User: The target is a bacterial KTSC domain-containing protein: MKKYRNLGGGSNVAAYEITADAITIKFIDGTVHTYDAKKPGAAHVAQMKVMALAGKGLFDYIKRYVKSNHAK

The starting binder is an antibody Fv: VH: QVQLVQSGAEVKKPGASVKVSCKASGYTSESYFIHWVRQAPGQRLEWMGWIGFLIPVLRYSQKFQDRVTITRDTSTTTAYMELSSLRSEDTAVYYCALISYKKGRERKEIWGQGTMVTVSS VL: DIVMTQSPDSLAVSLGERATINCKSSQSLLSFENGKNYLAWYQQKPGQPPNLLIYWGSTRYSGVPDRFSGSGSGTDFTLTISSLQAEDVAVYYCHQDNFLNSTFGGGTKVEIK

The two are predicted to dock like this:
């Protein structure tokens, strides 16, 4: 997994892994969730990939728009 | 000291395209983003998009996404904004801005001088 | 998608008096990442690019005089100039940047009375 840069500071996202159709996120508390084209959907996954690579805003995006809508 | 120098003023006809450059001088090793913002005469500032410079991820404004292309060339430390299918309403000053963060505590923000683009028939 | 509404559109203030500018956002700007707001204030003088004054809702940018302060949270924000100087004549913009979209307010023109 790649380390989330956390440019805003204080994020609960620790690391991520990007595949063609999904993103897997490891949180600071050790939980791991996979987000894919079924849950929460391809548009959300695409945006989460952008924010993961950018290193800022990913946890805010999850909390506001994705919430618990993950595949695993 | 980092400075952003933009390309010079341009006069275009409706239907043409314009490509504005934004060169960062005074290298920094930190990750940063280049934002493009325009301002028509007497109007509010209007965000067009951003590009991450080291990792070329980007985001466009919904308003401009069908006509704007933002790119960067790491070898020359230059970002570009191209706007196609120009109309008179696109007459504005176009700004680039560099935004970076030092470990989530200190924001650094530098603006280019602006590029006047005039669209007239 | 986030609408930023400033008030008033213009403001005339005597030298040395307090100027107050309000900004409302259509959605909360509070970050779950750091507990701060995705809200900035800019000053712009004619023919110049904008200058950052305040970011994260209340953090003063480096080199900005302490007469400038930002306050508020969530959807309601205020820029205060505690003692207006001649050099503070400008247009002021609030700005949100949630990293998805960026939106500026309509601006507030500050003049000397």
């Amino acid at each position: 997994m790649k380390k989330y840069r956390n440019l805003g500071g204080g994020s609960n996202v620790a690391a991520y892994e990007i595949t063609a159709d999904a993103i897997t996120i490891k949180f600071i508390d050790g939980t791991v969730h996979t987000y894919d084209a079924k849950k929460p959907g391809a548009a959300h996954v695409a945006q989460m990939k952008v924010m993961a690579l950018a290193g800022k805003g990913l946890f805010d995006y999850i909390k506001r728009y994705v919430k618990s809508n993950h595949a695993k | 000291q980092v400075q952003l120098v933009q390309s010079g003023a341009e006069v275009k006809k409706p239907g043409a395209s314009v490509k504005v450059s934004c060169k960062a001088s005074g290298y920094t090793s930190e990750s940063y983003f280049i934002h493009w913002v325009r301002q028509a005469p007497g109007q509010r500032l209007e965000w067009m998009g951003w590009i991450g410079f080291l990792i070329p991820v980007l985001r466009y404004s919904q308003k401009f996404q069908d006509r704007v292309t933002i790119t960067r060339d790491t070898s020359t430390t230059t970002a570009y904004m191209e706007l196609s299918s120009l109309r008179s309403e696109d007459t504005a000053v176009y700004y680039c801005a560099l935004i970076s963060y030092k470990k989530g505590r200190e924001r650094k923000e530098i603006w280019g001088q602006g590029t006047m683009v005039t669209v007239s028939s | 998608d986030i609408v930023m509404t400033q008030s008033p559109d213009s403001l005339a203030v005597s030298l040395g008096e307090r100027a107050t500018i309000n900004c409302k956002s259509s959605q909360s700007l509070l970050s779950f990442e750091n507990g701060k707001n995705y809200l900035a204030w800019y000053q712009q003088k004619p023919g110049q690019p904008p200058n950052l004054l305040i970011y994260w809702g209340s953090t003063r940018y480096s080199g900005v005089p302490d007469r400038f302060s930002g306050s508020g949270s969530g959807t309601d924000f205020t820029l205060t100039i505690s003692s207006l100087q001649a050099e503070d004549v400008a247009v002021y913009y609030c700005h949100q940047d949630n990293f998805l979209n960026s939106t500026f307010g309509g601006g507030t023109k500050v003049e000397i009375k």

Where does it sit?

Model: Against the target's helices from Q47 to Y65, their connecting loop, and a loop from Y4 to S11. Binder residues carry HC or LC for heavy or light chain, unprefixed residues are the target's, and numbering is sequential along each chain. All structures and outcomes here are computed predictions, plausible but untested.

User: The first step is LC S28D + LC S31F. LC S28 grazes R64, and LC S31 hydrogen-bonds to D60. Would you keep it or drop it?

Model: Drop it; predicted binding suffers. LC D28 still grazes R64, while LC F31 packs against D60. D60 loses its hydrogen bonds from both LC S31 and LC Y38, the likely cost.

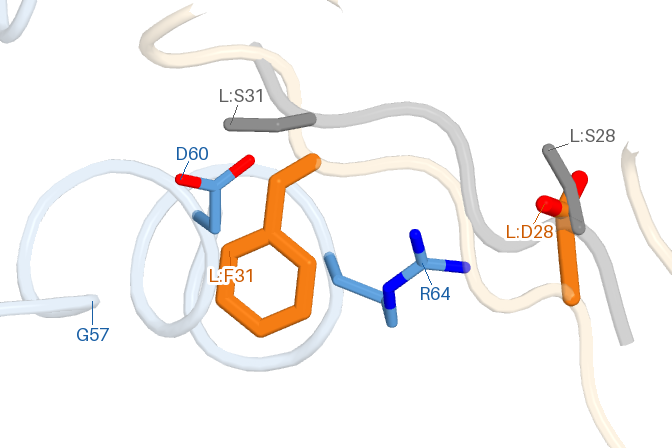
LC S28D + LC S31F near G57, D60 and R64, with old side chains gray, new ones orange and target residues blue. Dashes in these pictures mark polar contacts in a single prediction; only those that persist from model to model count as bonds in the text.

User: HC V57 rests on L53 and A54, and HC L58 brushes V50. Will HC V57M + HC L58I engage the target more strongly in the model?

Model: No, far less strongly, with no reliable pose predicted. Methionine may be too long for this spot against the helix.

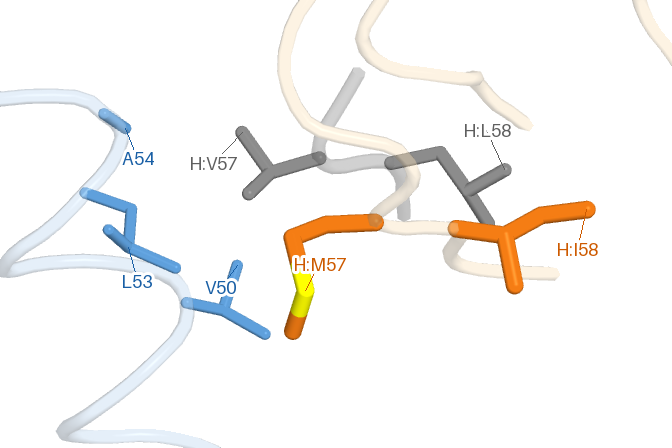
HC V57M + HC L58I near V50, L53 and A54.

User: HC W50 covers V50 and A54, LC L29 skims R64, and LC Y38 hydrogen-bonds to D60. Is HC W50R + LC L29F + LC Y38H expected to hold on as well?

Model: No, its predicted hold is much weaker, and its placement is uncertain. Putting a charge against a nonpolar patch is one plausible cause.

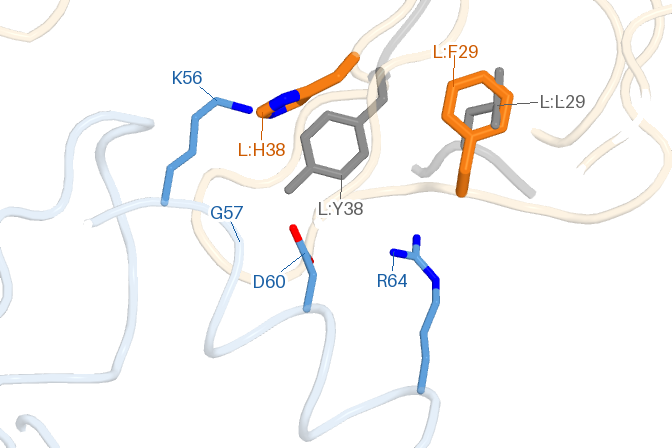
LC L29F + LC Y38H overlaid on the earlier pose, near K56, G57, D60 and R64.

User: HC S31 hydrogen-bonds to R5, HC I55 just reaches L53, and LC S31 bonds to D60. What does HC S31R + HC I55A + LC S31D do?

Model: It greatly weakens predicted binding, leaving no dependable pose. Repulsion could explain that, since arginine lands near R5 and aspartate near D60.

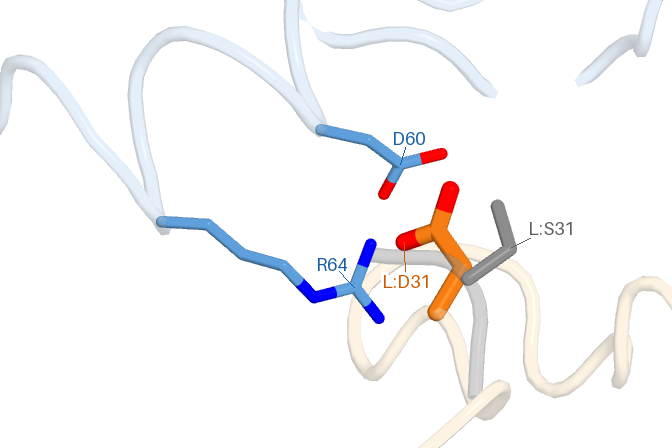
LC S31D overlaid on the earlier pose, near D60 and R64.

User: HC Y32 has no steady contact, LC N34 bonds to the G8 backbone, and LC F99 lies against A54 and K56. Is HC Y32H + LC N34D + LC F99G beneficial, detrimental or neutral?

Model: Strongly detrimental, as modelled. The G8 bond disappears, and LC G99 only brushes M51, A54 and K56. A new salt bridge from LC D97 to K56 apparently cannot repay the lost packing and hydrogen bonds.

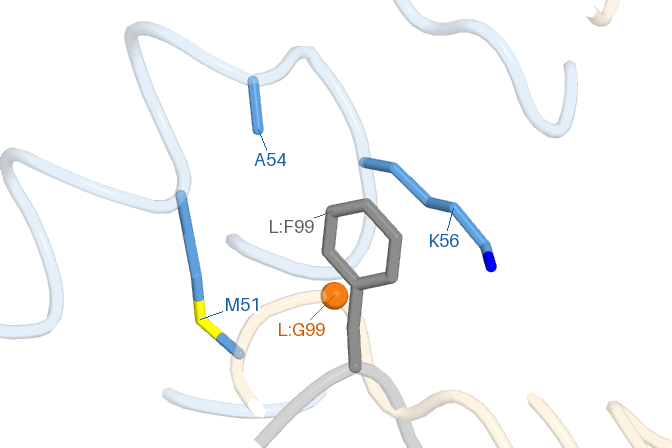
LC F99G near M51, A54 and K56.

User: The LC L30 backbone bonds to R64, LC F99 covers A54 and K56, and LC L100 touches Q47, M51, Y61 and Y65. Does LC L30M + LC F99V + LC L100F cost anything?

Model: No cost; predicted binding holds, and the current lead stays. LC M30 loses contact, LC V99 meets M51, G57 and D60, and LC F100 lies against Y61 and Y65. The rearranged packing probably offsets the losses.

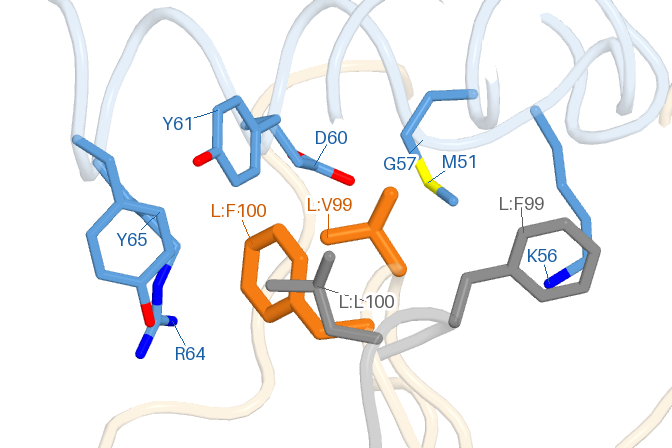
LC F99V + LC L100F near M51, G57, D60, Y61 and Y65.

User: HC I55 grazes L53, HC V57 contacts L53 and A54, and LC N34 bonds to G8. Keep or drop HC I55P + HC V57A + LC N34G?

Model: Drop it; computed binding suffers. HC P55 gains packing against L53, but HC A57 hardly reaches the helix and LC G34 loses the G8 bond. The shorter side chains seem to give up more than proline adds.

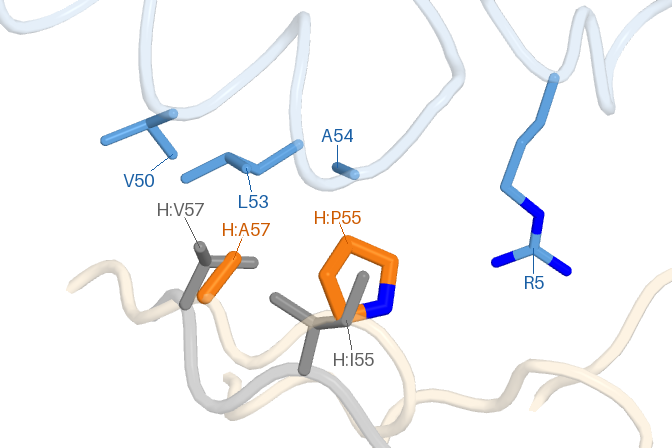
HC I55P + HC V57A near R5, V50, L53 and A54.

User: LC S31 and LC Y38 both bond to D60, and LC L100 sits among Q47, M51, Y61 and Y65. Should we expect LC S31L + LC Y38L + LC L100A to engage more strongly?

Model: No, much less strongly by prediction, and no clear pose emerges. Leucine side chains cannot hydrogen-bond to D60, and alanine probably leaves the helical patch underfilled.

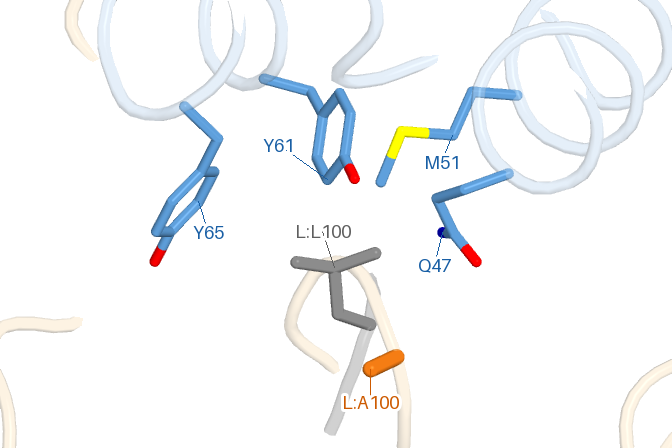
LC L100A near Q47, M51, Y61 and Y65.

User: LC E33 hydrogen-bonds to Y4, S11 and the backbone of G57, L58 and F59. LC S31 bonds to D60, and LC F99 touches A54 and K56. Does LC S31H + LC E33L + LC F99L hold on as well in the model?

Model: No, it is predicted to hold less well, in a different pose. LC H31 still bonds to D60, but LC L33 moves to N12, I28 and D29, and LC L99 to G8, K56 and D60. Losing the glutamate's network probably unmoors the loop.

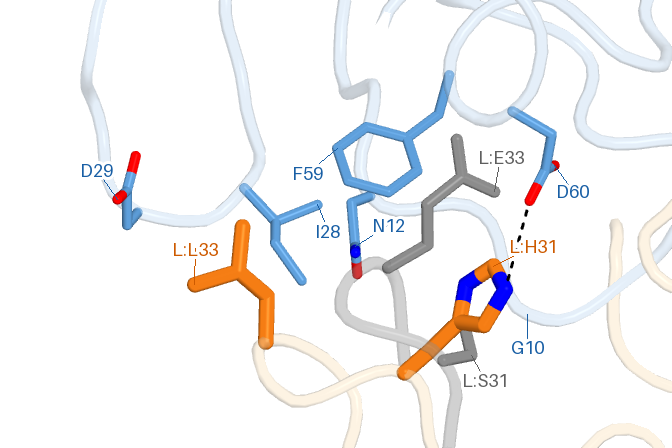
LC S31H + LC E33L near N12, I28, D29, F59 and D60, with the old binder overlaid on the new pose.

User: LC E33 makes that same network, and LC N98 skims M51. What does LC E33F + LC N98V do?

Model: It sharply weakens computed binding, with no trustworthy pose. A phenyl ring cannot replace a carboxylate that accepts hydrogen bonds from backbone amides, which is the likely problem.

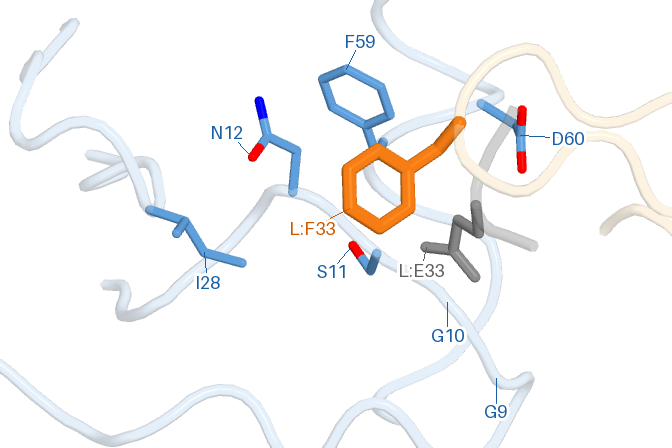
LC E33F near G10, S11, F59 and D60.

User: HC F33 touches L7 and A54, LC F32 lies across F59, D60, K63 and R64, and LC N34 bonds to G8. Choose a label for HC F33Y + LC F32W + LC N34Y: beneficial, detrimental or neutral.

Model: Beneficial, as predicted, so it becomes the current lead. HC Y33 bonds to the A54 backbone and touches K56, LC W32 keeps the same partners, and LC Y34 packs against L7 and G8. Broader aromatic surfaces may help, though no single mutation can be credited.

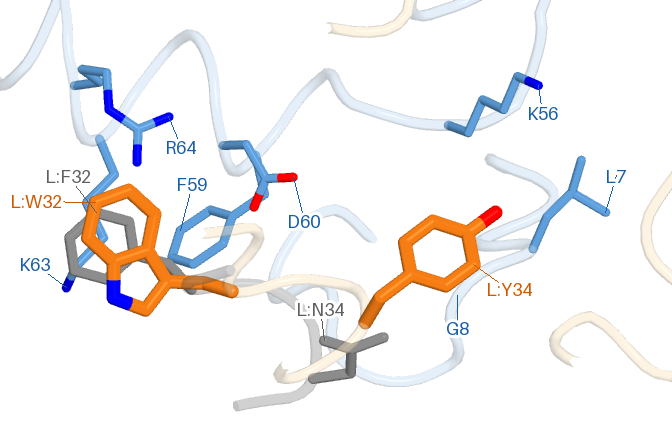
LC F32W + LC N34Y near L7, G8, F59, D60, K63 and R64.

User: LC L30 bonds to R64 through its backbone, and LC Y38 now bonds to R64 too. Does LC L30Y + LC Y38H cost anything?

Model: No, it gains predicted binding and is carried forward. LC Y30 keeps the backbone bond and LC H38 has no steady contact, so the contacts don't explain the gain. It does suggest that LC Y38H alone did not sink the third step.

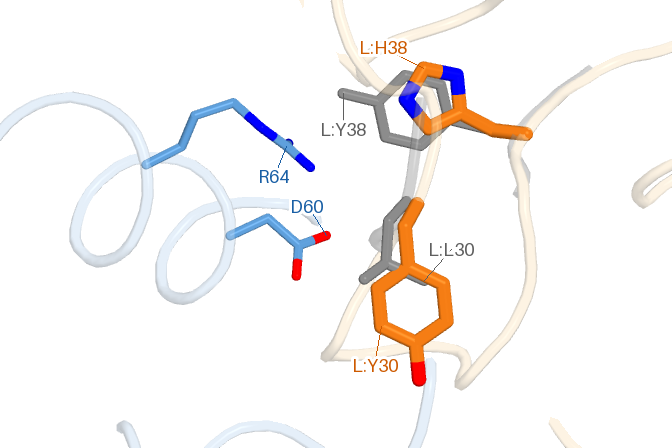
LC L30Y + LC Y38H near D60 and R64.

User: HC T28 has no lasting contact, and HC Y33 bonds to R5 and A54. HC K103 touches G8 and G9 and pairs backbones with L7. Keep or drop HC T28I + HC Y33F + HC K103A?

Model: Keep it; modelled binding improves, making this the current lead. HC I28 still lacks contact, HC F33 packs against A54 and K56 without the hydrogen bonds, and HC A103 retains L7 and G8. HC E30 and HC I55 pick up R5. Those contacts, or shedding a positive charge near a basic surface, may be responsible.

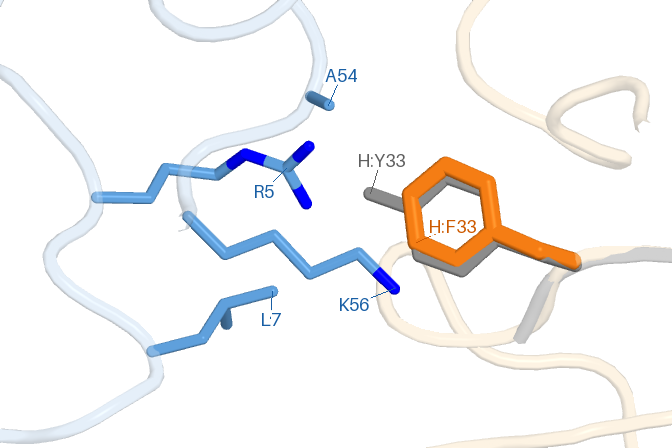
HC Y33F near R5, L7, A54 and K56.

User: HC R59 now only grazes Q47, and LC S31 still bonds to D60. Will HC R59Y + LC S31N strengthen the predicted engagement?

Model: No, it is predicted to be far weaker. HC Y59 reaches V50, but LC N31 touches D60 without bonding, and LC E33 loses its S11 bond. Even a modestly larger polar residue may disturb this loop.

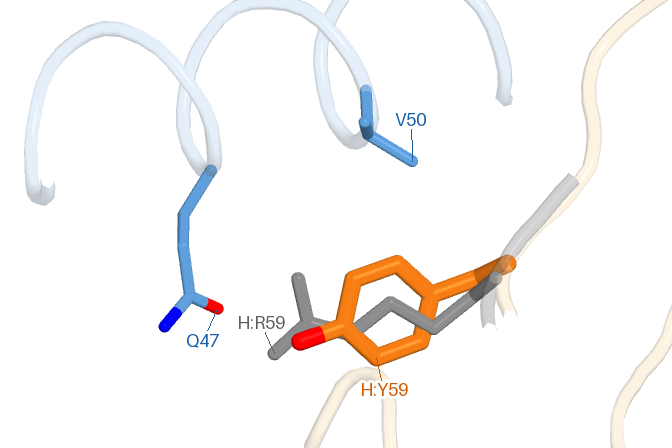
HC R59Y near Q47 and V50.

User: HC S31 now rests on L7, and LC Q27 touches and hydrogen-bonds to Y65. Is HC S31Y + LC Q27W expected to hold on as well?

Model: Yes, about as well by prediction, so the current lead stays. HC Y31 contacts L7 and LC W27 contacts Y65. Small gains at A54 and K56 may balance the lost hydrogen bond.

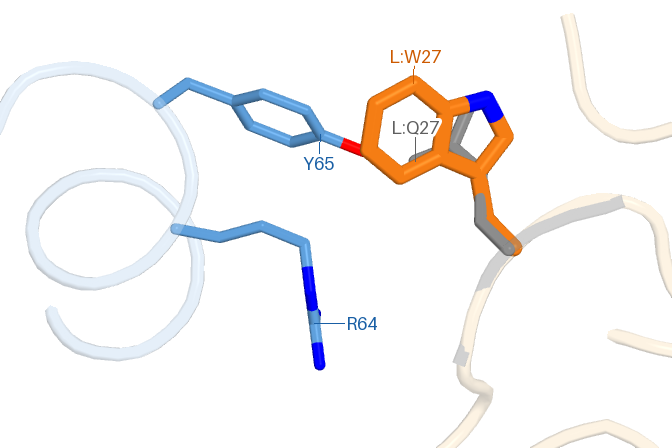
LC Q27W near R64 and Y65.

User: LC W32 spans F59, D60, K63 and R64, and LC L100 touches Q47, V50, M51 and Y61. What does LC W32K + LC L100T do?

Model: It severely weakens predicted binding. The pose shifts, and neither new residue keeps a steady contact. Lysine is probably repelled by K63 and R64, while threonine offers less nonpolar surface than leucine.

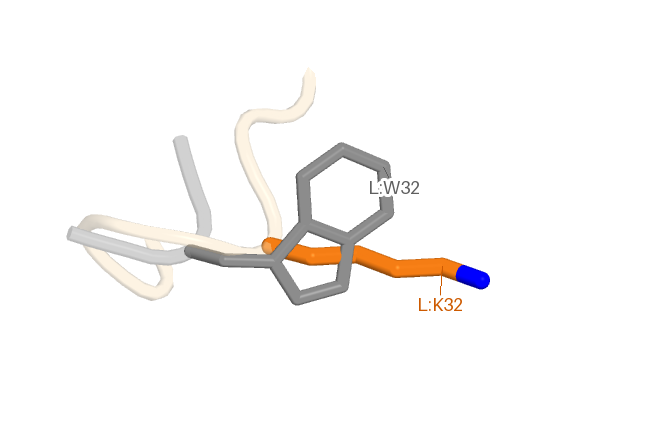
LC W32K, with the old binder overlaid on the new pose.

User: Which design is best overall?

Model: The one carrying HC T28I + HC K103A + LC L30Y + LC F32W + LC N34Y + LC Y38H, with HC F33 restored. Its interface is confidently modelled, and it is predicted to bind far better than the start.

Its sequence: VH: QVQLVQSGAEVKKPGASVKVSCKASGYISESYFIHWVRQAPGQRLEWMGWIGFLIPVLRYSQKFQDRVTITRDTSTTTAYMELSSLRSEDTAVYYCALISYKAGRERKEIWGQGTMVTVSS VL: DIVMTQSPDSLAVSLGERATINCKSSQSLYSWEYGKNHLAWYQQKPGQPPNLLIYWGSTRYSGVPDRFSGSGSGTDFTLTISSLQAEDVAVYYCHQDNFLNSTFGGGTKVEIK

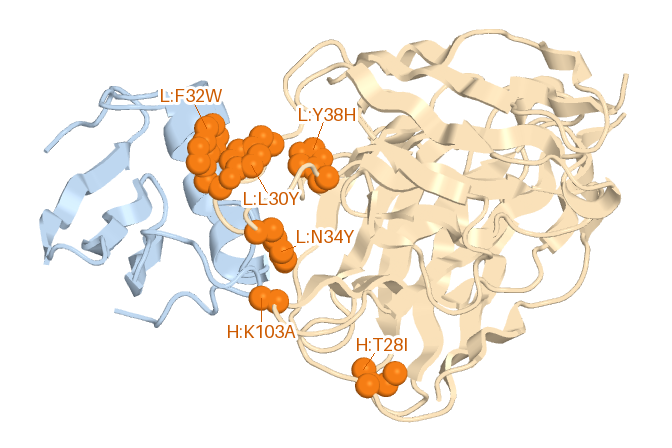
The final complex, with the target pale blue, the binder pale orange and side chains that differ from the start as orange spheres.

User: What does this target want from a binder?

Model: Every step combines mutations, so the role of each position is an inference. The predictions favor a polar center: LC E33 bonding to Y4, S11 and the G57 to F59 backbone, and a small LC S31 bonding to D60. Every variant replacing either fares worse.

Around that center, they favor aromatics: LC W32 against F59, K63 and R64, LC Y34 against L7 and G8, and HC F33 against A54 and K56. The helical surface suits nonpolar side chains at HC W50, HC V57, LC F99 and LC L100, with valine and phenylalanine tolerated together at the last two.

They disfavor shrinking those packing residues to glycine, alanine or threonine, adding another acid beside D60, and placing positive charge near R5, K63, R64 or the nonpolar patch at V50 and A54.